An arginine on a loop of the target meets both helices of a 68-residue minibinder. The target is an ABC-three component systems C-terminal domain-containing protein from Alphaproteobacteria, possibly one domain of it. All structures here are computed models, and every binding outcome is a prediction drawn from them.

Target sequence: MTEFSQVPRLLDRLDKEISHGDTCVEGFIDDLQMFQDRRSSGSLVGLEAKLTDAERQDQLESALMKKEHFAKLLAKMQHYPSAQKIFALFLARINDVFENHIVPHVSLLDRQEVDQIIEERIIQPTLSDMGSGFEHFTITHAHIRGMIYWLADRCYVRWS

Starting binder: SKEEAAERYLEDVNRLDREFREGVRRVEEAGRRGLSEEEVERRIDALFERYLDSEKRAELRYSKALAQ

Structure prediction before any mutation:
Amino acid sequence: MTEFSQVPRLLDRLDKEISHGDTCVEGFIDDLQMFQDRRSSGSLVGLEAKLTDAERQDQLESALMKKEHFAKLLAKMQHYPSAQKIFALFLARINDVFENHIVPHVSLLDRQEVDQIIEERIIQPTLSDMGSGFEHFTITHAHIRGMIYWLADRCYVRWS
Amino acid sequence: SKEEAAERYLEDVNRLDREFREGVRRVEEAGRRGLSEEEVERRIDALFERYLDSEKRAELRYSKALAQ
């Protein structure tokens, strides 16, 4: 059983947390705070610089919009403990895929190959874990791409 | 220098992130003390818009420093 098999249980718990007003008062759990904290990785800082370096500047307007779309969802859901855990799991998946399957091979992968890895290893599995979601919480394709751009802005992923 | 510009940008956006999260926390506290759910959402949206405007200005200062 993978750690992502717990997402259906977390969604059920989140539904109850919303109904009962069971909120977190101490801020982010460690696994989420780790990605919230911006880091200096040396040479390139910020989403625009990273997209430009990867020759993806054509995506900038869409990327900013999707980053903001996710950031707003996070802000509105951040006080529910189960929502924090779901976000932390998906952000960790994104970080792991980039660290293990993209970044070590950037000199050998073209843009289409990187995008195929993203689709197959990040987007599709995350949509599958969410299933249909529920009335008060769903994560869309745009949110998932937004999470990628949000992490890039914080120096946890890069395309080049 | 480019390194100094990047460091200043990081300082600016880290401060903006902290201020935004503190603002959201205060609005959530007001919600627990009786502020309506509609008003809580409206105030969070307003805080978010101000955060985005401030982030854009920090990004412009960074871009200007790099263009020198």

Every mutation is in the binder, and each variant is made from, and compared with, the best design so far.

## Variant 1: A46G

Ala46, on the binder's second helix, has no lasting contact with the target. What does A46G do?

Prediction: The mutation is neutral and is not kept. Glycine makes no steady contact either, so the lost methyl group probably matters little to the interface.

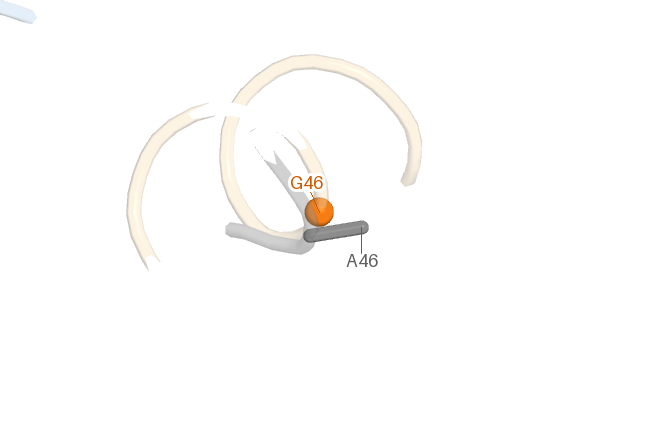
A46G has no target residue near enough to draw; close-ups show old side chains in gray, new ones in orange and target residues in blue. Only one of the repeated predictions is pictured each time, with dashes for its possible hydrogen bonds; the text goes by what most predictions agree on, which may be fewer bonds.

## Variant 2: Y9W

Tyr9, on the first helix, rests against target Val45. How does Y9W fare?

Prediction: It is deleterious. Tryptophan still touches Val45 and also reaches target Gly46, so the contacts do not explain the setback.

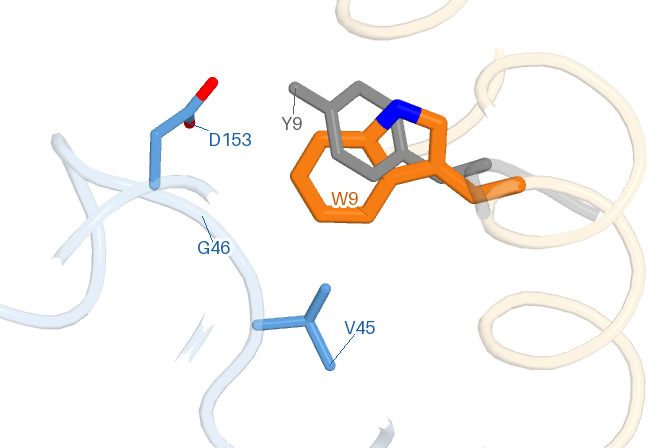
Y9W with target Val45, Gly46 and Asp153.

## Variant 3: L10Y

Binder Leu10 lies against Ser40 in a target loop. What follows from L10Y?

Prediction: The effect is deleterious, and the model cannot place the binder reliably. A rigid aromatic ring may fit this loop less well than leucine.

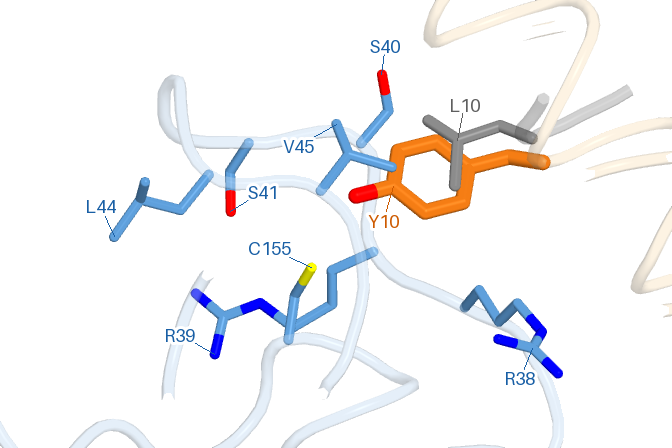
L10Y beside target Arg38, Arg39, Ser40 and Val45.

## Variant 4: L10Q

L10Q puts an amide where leucine meets target Ser40. What is the result?

Prediction: This too is deleterious, leaving the binding arrangement uncertain. Glutamine is close to leucine in size, so shape and nonpolar character probably count as well.

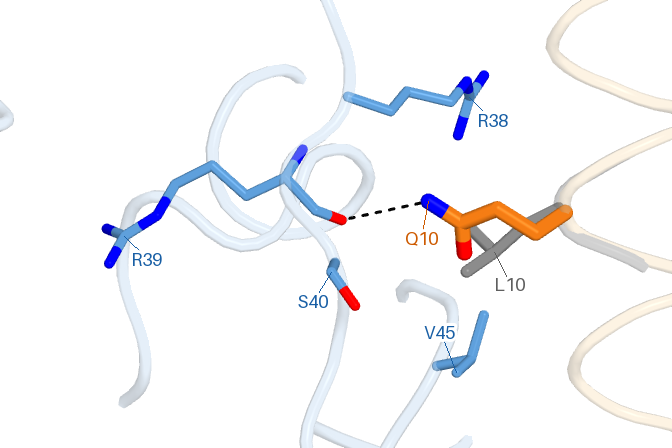
L10Q near target Arg38, Arg39, Ser40 and Val45.

## Variant 5: F48L

Binder Phe48 lies across target Glu68, Ala71 and Lys72. What happens with F48L?

Prediction: The change is neutral, and Phe48 stays. Leucine loses Glu68 but keeps Ala71 and Lys72. Elsewhere, binder Tyr51 gains a hydrogen bond to target Arg38, and binder Glu59 gains one to the backbone of target Glu48. A nonpolar side chain seems sufficient here, though those bonds may offset a loss.

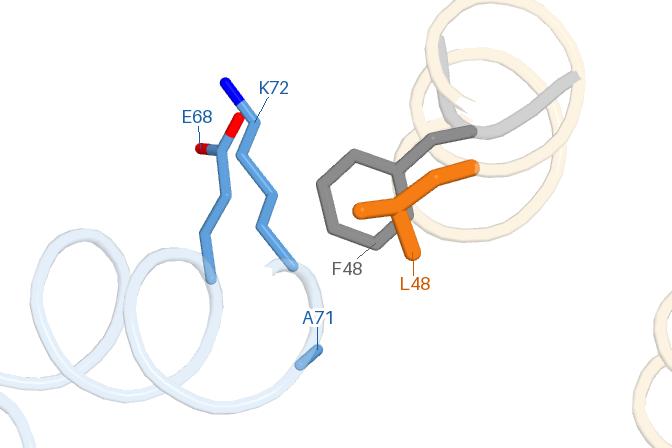
F48L against target Glu68, Ala71 and Lys72.

## Variant 6: Y62D

Binder Tyr62 only grazes target Val45. Does Y62D matter?

Prediction: It proves deleterious, with no dependable model of the complex. A charge may suit the nonpolar valine poorly, and aspartate could also weaken the helix.

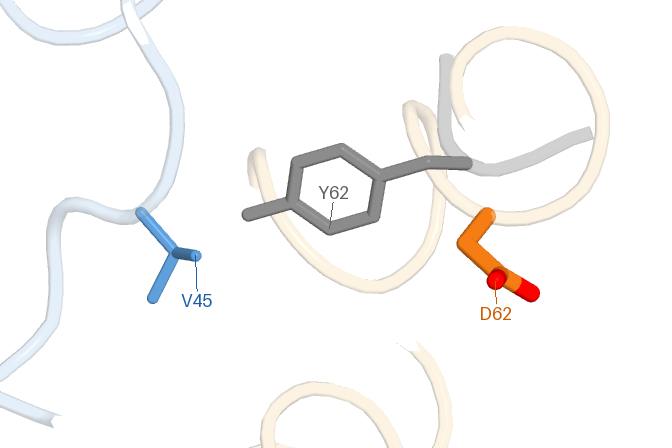
Y62D with target Val45.

## Variant 7: N14L

Binder Asn14 sits against target Arg38. How does N14L compare?

Prediction: Leucine is deleterious, and the binder's placement becomes unclear. A small polar amide may be a better neighbor for the charged arginine.

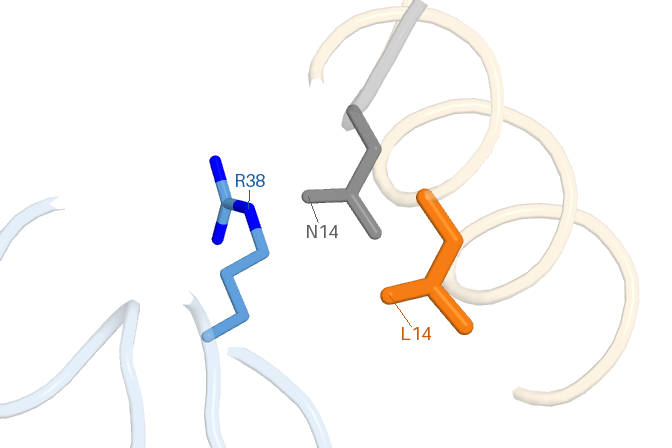
N14L beside target Arg38.

## Variant 8: L10K

L10K brings a positive charge to binder Leu10's contact with target Ser40. What is its effect?

Prediction: The mutation is strongly deleterious and yields no trustworthy arrangement. Beyond losing leucine's fit, lysine may be repelled by nearby target Arg38 and Arg39.

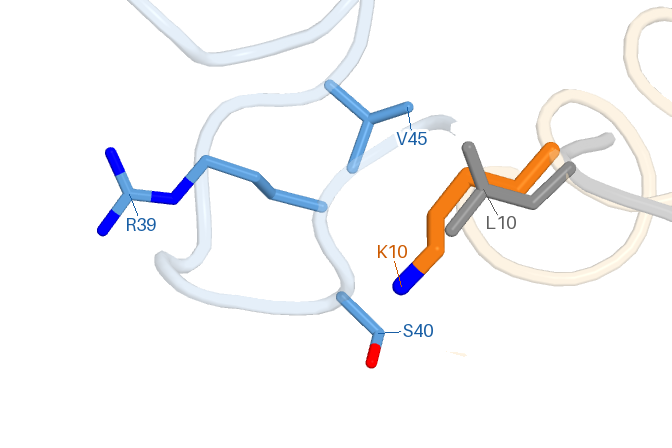
L10K near target Arg39, Ser40 and Val45.

## Variant 9: L10F

L10F replaces the leucine at target Ser40 with a purely nonpolar ring. How does it do?

Prediction: It is deleterious, again without a reliable complex. Hydrophobicity alone appears insufficient, and the loop probably prefers leucine's compact, branched shape.

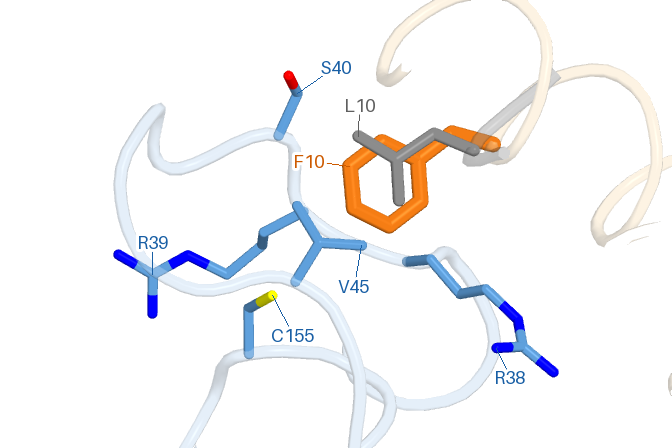
L10F among target Arg38, Arg39, Ser40, Val45 and Cys155.

## Variant 10: D17N

Binder Asp17 forms salt bridges with target Arg38 and Arg154. What comes of D17N?

Prediction: The effect is strongly deleterious, and the model no longer settles on a placement. Asparagine keeps the shape but drops the charge, which suggests that attraction to these arginines anchors the binder.

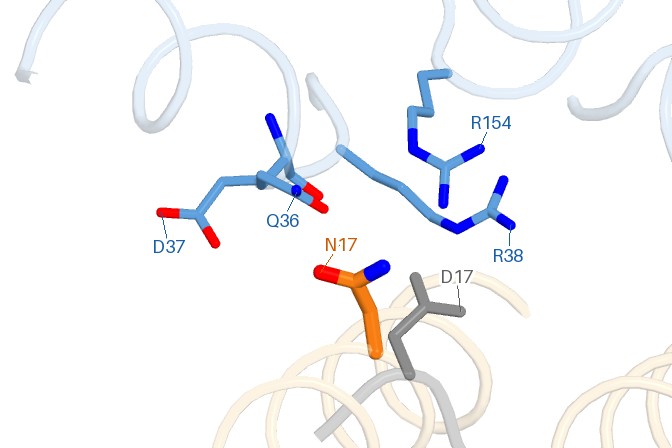
D17N with target Gln36, Asp37, Arg38 and Arg154.

## Variant 11: E55D

Binder Glu55 forms salt bridges with target Arg38 and Lys67, and lies near the like charge of target Asp153. What does E55D change?

Prediction: The shorter acid is deleterious. It keeps Lys67 and remains near Asp153 but loses Arg38. It may bear the same repulsion with less compensation, and aspartate is also a poorer helix former.

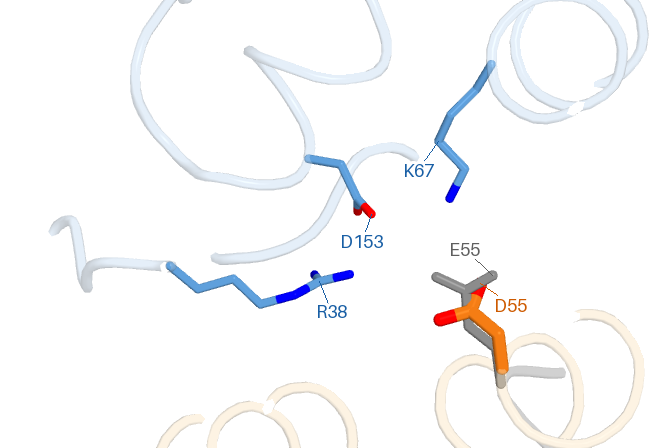
E55D with target Arg38, Lys67 and Asp153.

## Variant 12: R21M

Binder Arg21 leans on target Phe28 and Gln36. What does R21M bring?

Prediction: The mutation is beneficial and is carried forward. Methionine leaves Gln36 and nestles among target Phe28, Leu74, Ala75 and Gln78, with a backbone hydrogen bond to Gln78. A flexible, uncharged chain probably suits this largely nonpolar pocket.

Binder Leu10, Val24 and Ile44 also gain contact with target Arg39, Ala75 and Lys76, respectively. Binder Glu28 loses its hydrogen bond to target His79, and binder Asp45 its salt bridge to Lys76.

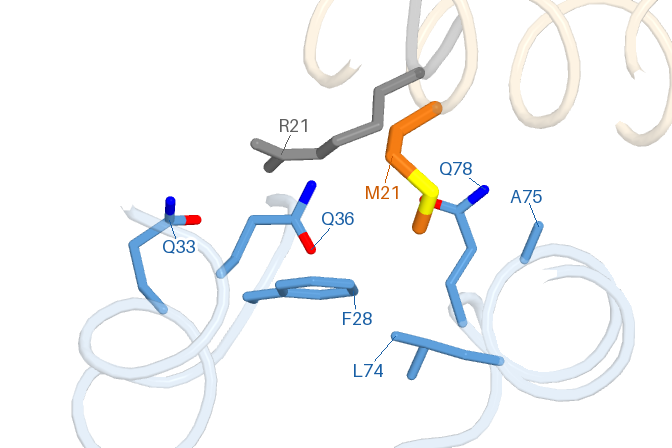
R21M with target Phe28, Gln36, Leu74, Ala75 and Gln78.

## Variant 13: L52Y

In the design now carrying Met21, binder Leu52 rests on target Glu68. How does L52Y turn out?

Prediction: Tyrosine is deleterious. It gives up Glu68 and merely brushes target Leu64, while binder Leu10 loses target Arg39. The ring probably cannot sit where leucine does.

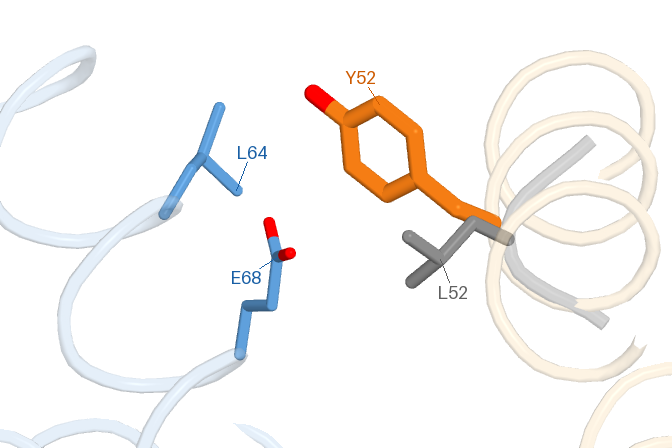
L52Y near target Leu64 and Glu68.

## Variant 14: I44Y

Binder Ile44 touches target Lys76. What is expected of I44Y?

Prediction: A strongly deleterious change results, with the binder's position in doubt. The larger ring may crowd the target helix.

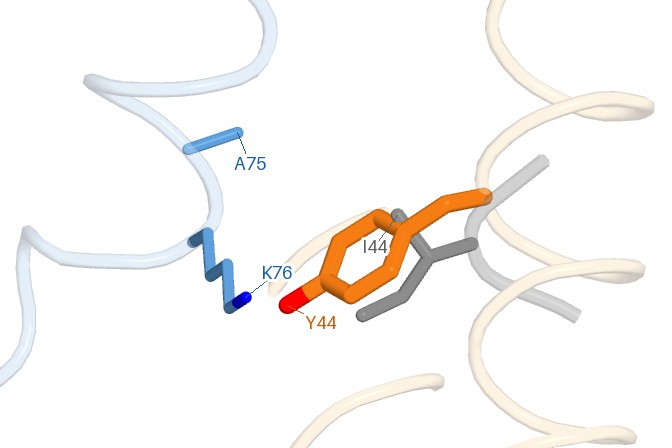
I44Y beside target Ala75 and Lys76.

## Variant 15: E55L

E55L removes the acid that pairs with target Arg38 and Lys67 near Asp153. What happens?

Prediction: Leucine is beneficial and joins Met21 in the best design so far. It makes no steady target contact, and binder Leu10 loses target Arg39, so new packing is not the explanation. Relief of repulsion from Asp153, perhaps with a steadier helix, may outweigh the lost salt bridges. That would also fit the result for aspartate, which keeps the charge.

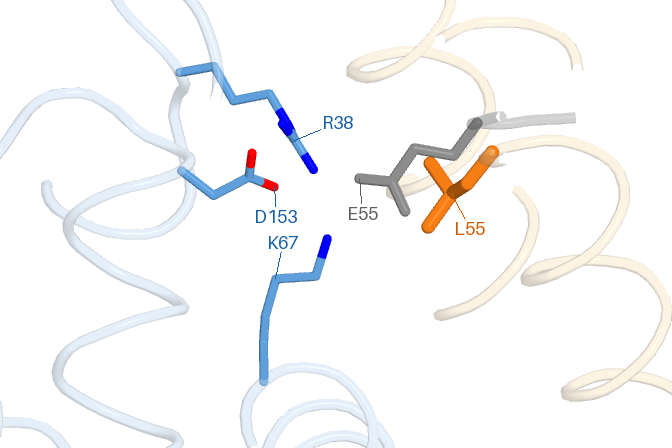
E55L with target Arg38, Lys67 and Asp153.

## Variant 16: E28Q

Binder Glu28 now touches target His79 without a hydrogen bond. What does E28Q do?

Prediction: The amide is beneficial and is kept. Gln28 stays against His79 and hydrogen-bonds both to it and to the backbone of target Lys76, although binder Arg25 loses contact with His79. Unlike a charged glutamate, glutamine can donate a hydrogen bond to a backbone carbonyl, which likely explains the gain.

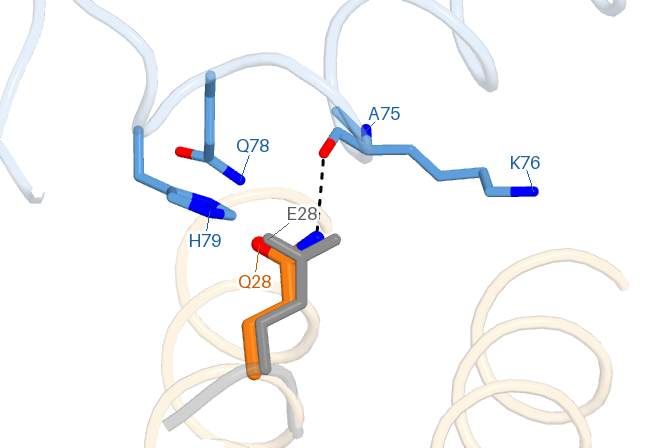
E28Q with target Ala75, Lys76, Gln78 and His79.

## Variant 17: M21R

Binder Met21 contacts target Phe28, Leu74, Ala75 and Gln78. With Leu55 and Gln28 in place, how does M21R fare?

Prediction: The reversal is deleterious, so Met21 stays. Arginine touches Phe28, hydrogen-bonds to target Gln36 and keeps the backbone bond to Gln78. However, it no longer packs against Leu74, Ala75 or Gln78, and binder Arg25 loses its packing with Gln78. Filling the pocket seems worth more than the added polar bond.

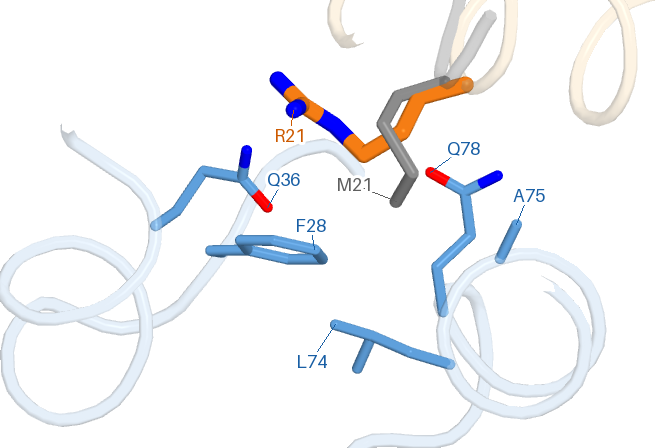
M21R with target Phe28, Gln36, Leu74, Ala75 and Gln78.

## What the target wants

The best design overall is R21M+E28Q+E55L. It is predicted to bind far better than the starting design, and its interface is modeled with confidence.

Final binder: SKEEAAERYLEDVNRLDREFMEGVRRVQEAGRRGLSEEEVERRIDALFERYLDSLKRAELRYSKALAQ

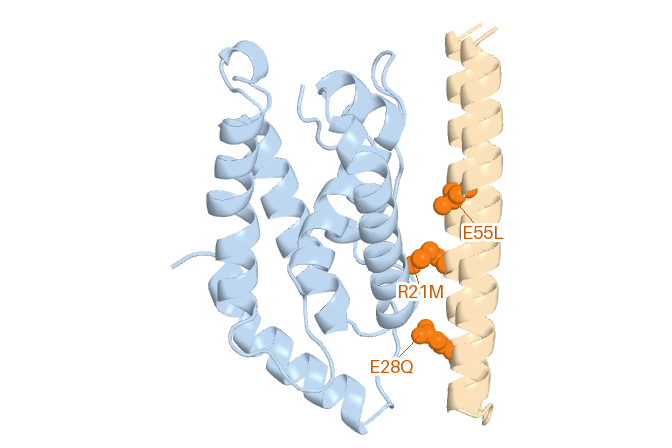
The final complex, with the target in pale blue, the binder in pale orange and the mutated side chains as orange spheres.

On the binder's first helix, the predictions favor a negative charge at position 17 for target Arg38 and Arg154, with Asn14 alongside. They favor Leu10 against target Ser40 and Val45, methionine at 21 in the pocket by target Phe28 and Leu74, and glutamine at 28 for target His79 and the Lys76 backbone.

On the second helix, they favor aliphatic Ile44 and Leu52 against target Lys76 and Glu68, uncharged leucine at 55, and Tyr62 by target Val45. Position 48 accepts phenylalanine or leucine. Binder Glu41 and Asp45 form modeled salt bridges with target Lys76 and Lys72, though neither is tested by mutation.

The predictions argue against tryptophan at 9, aromatic rings at 10, 44 or 52, leucine at 14, arginine at 21 and acids at 55 or 62. They weigh most heavily against lysine at 10, tyrosine at 44 and loss of the charge at 17.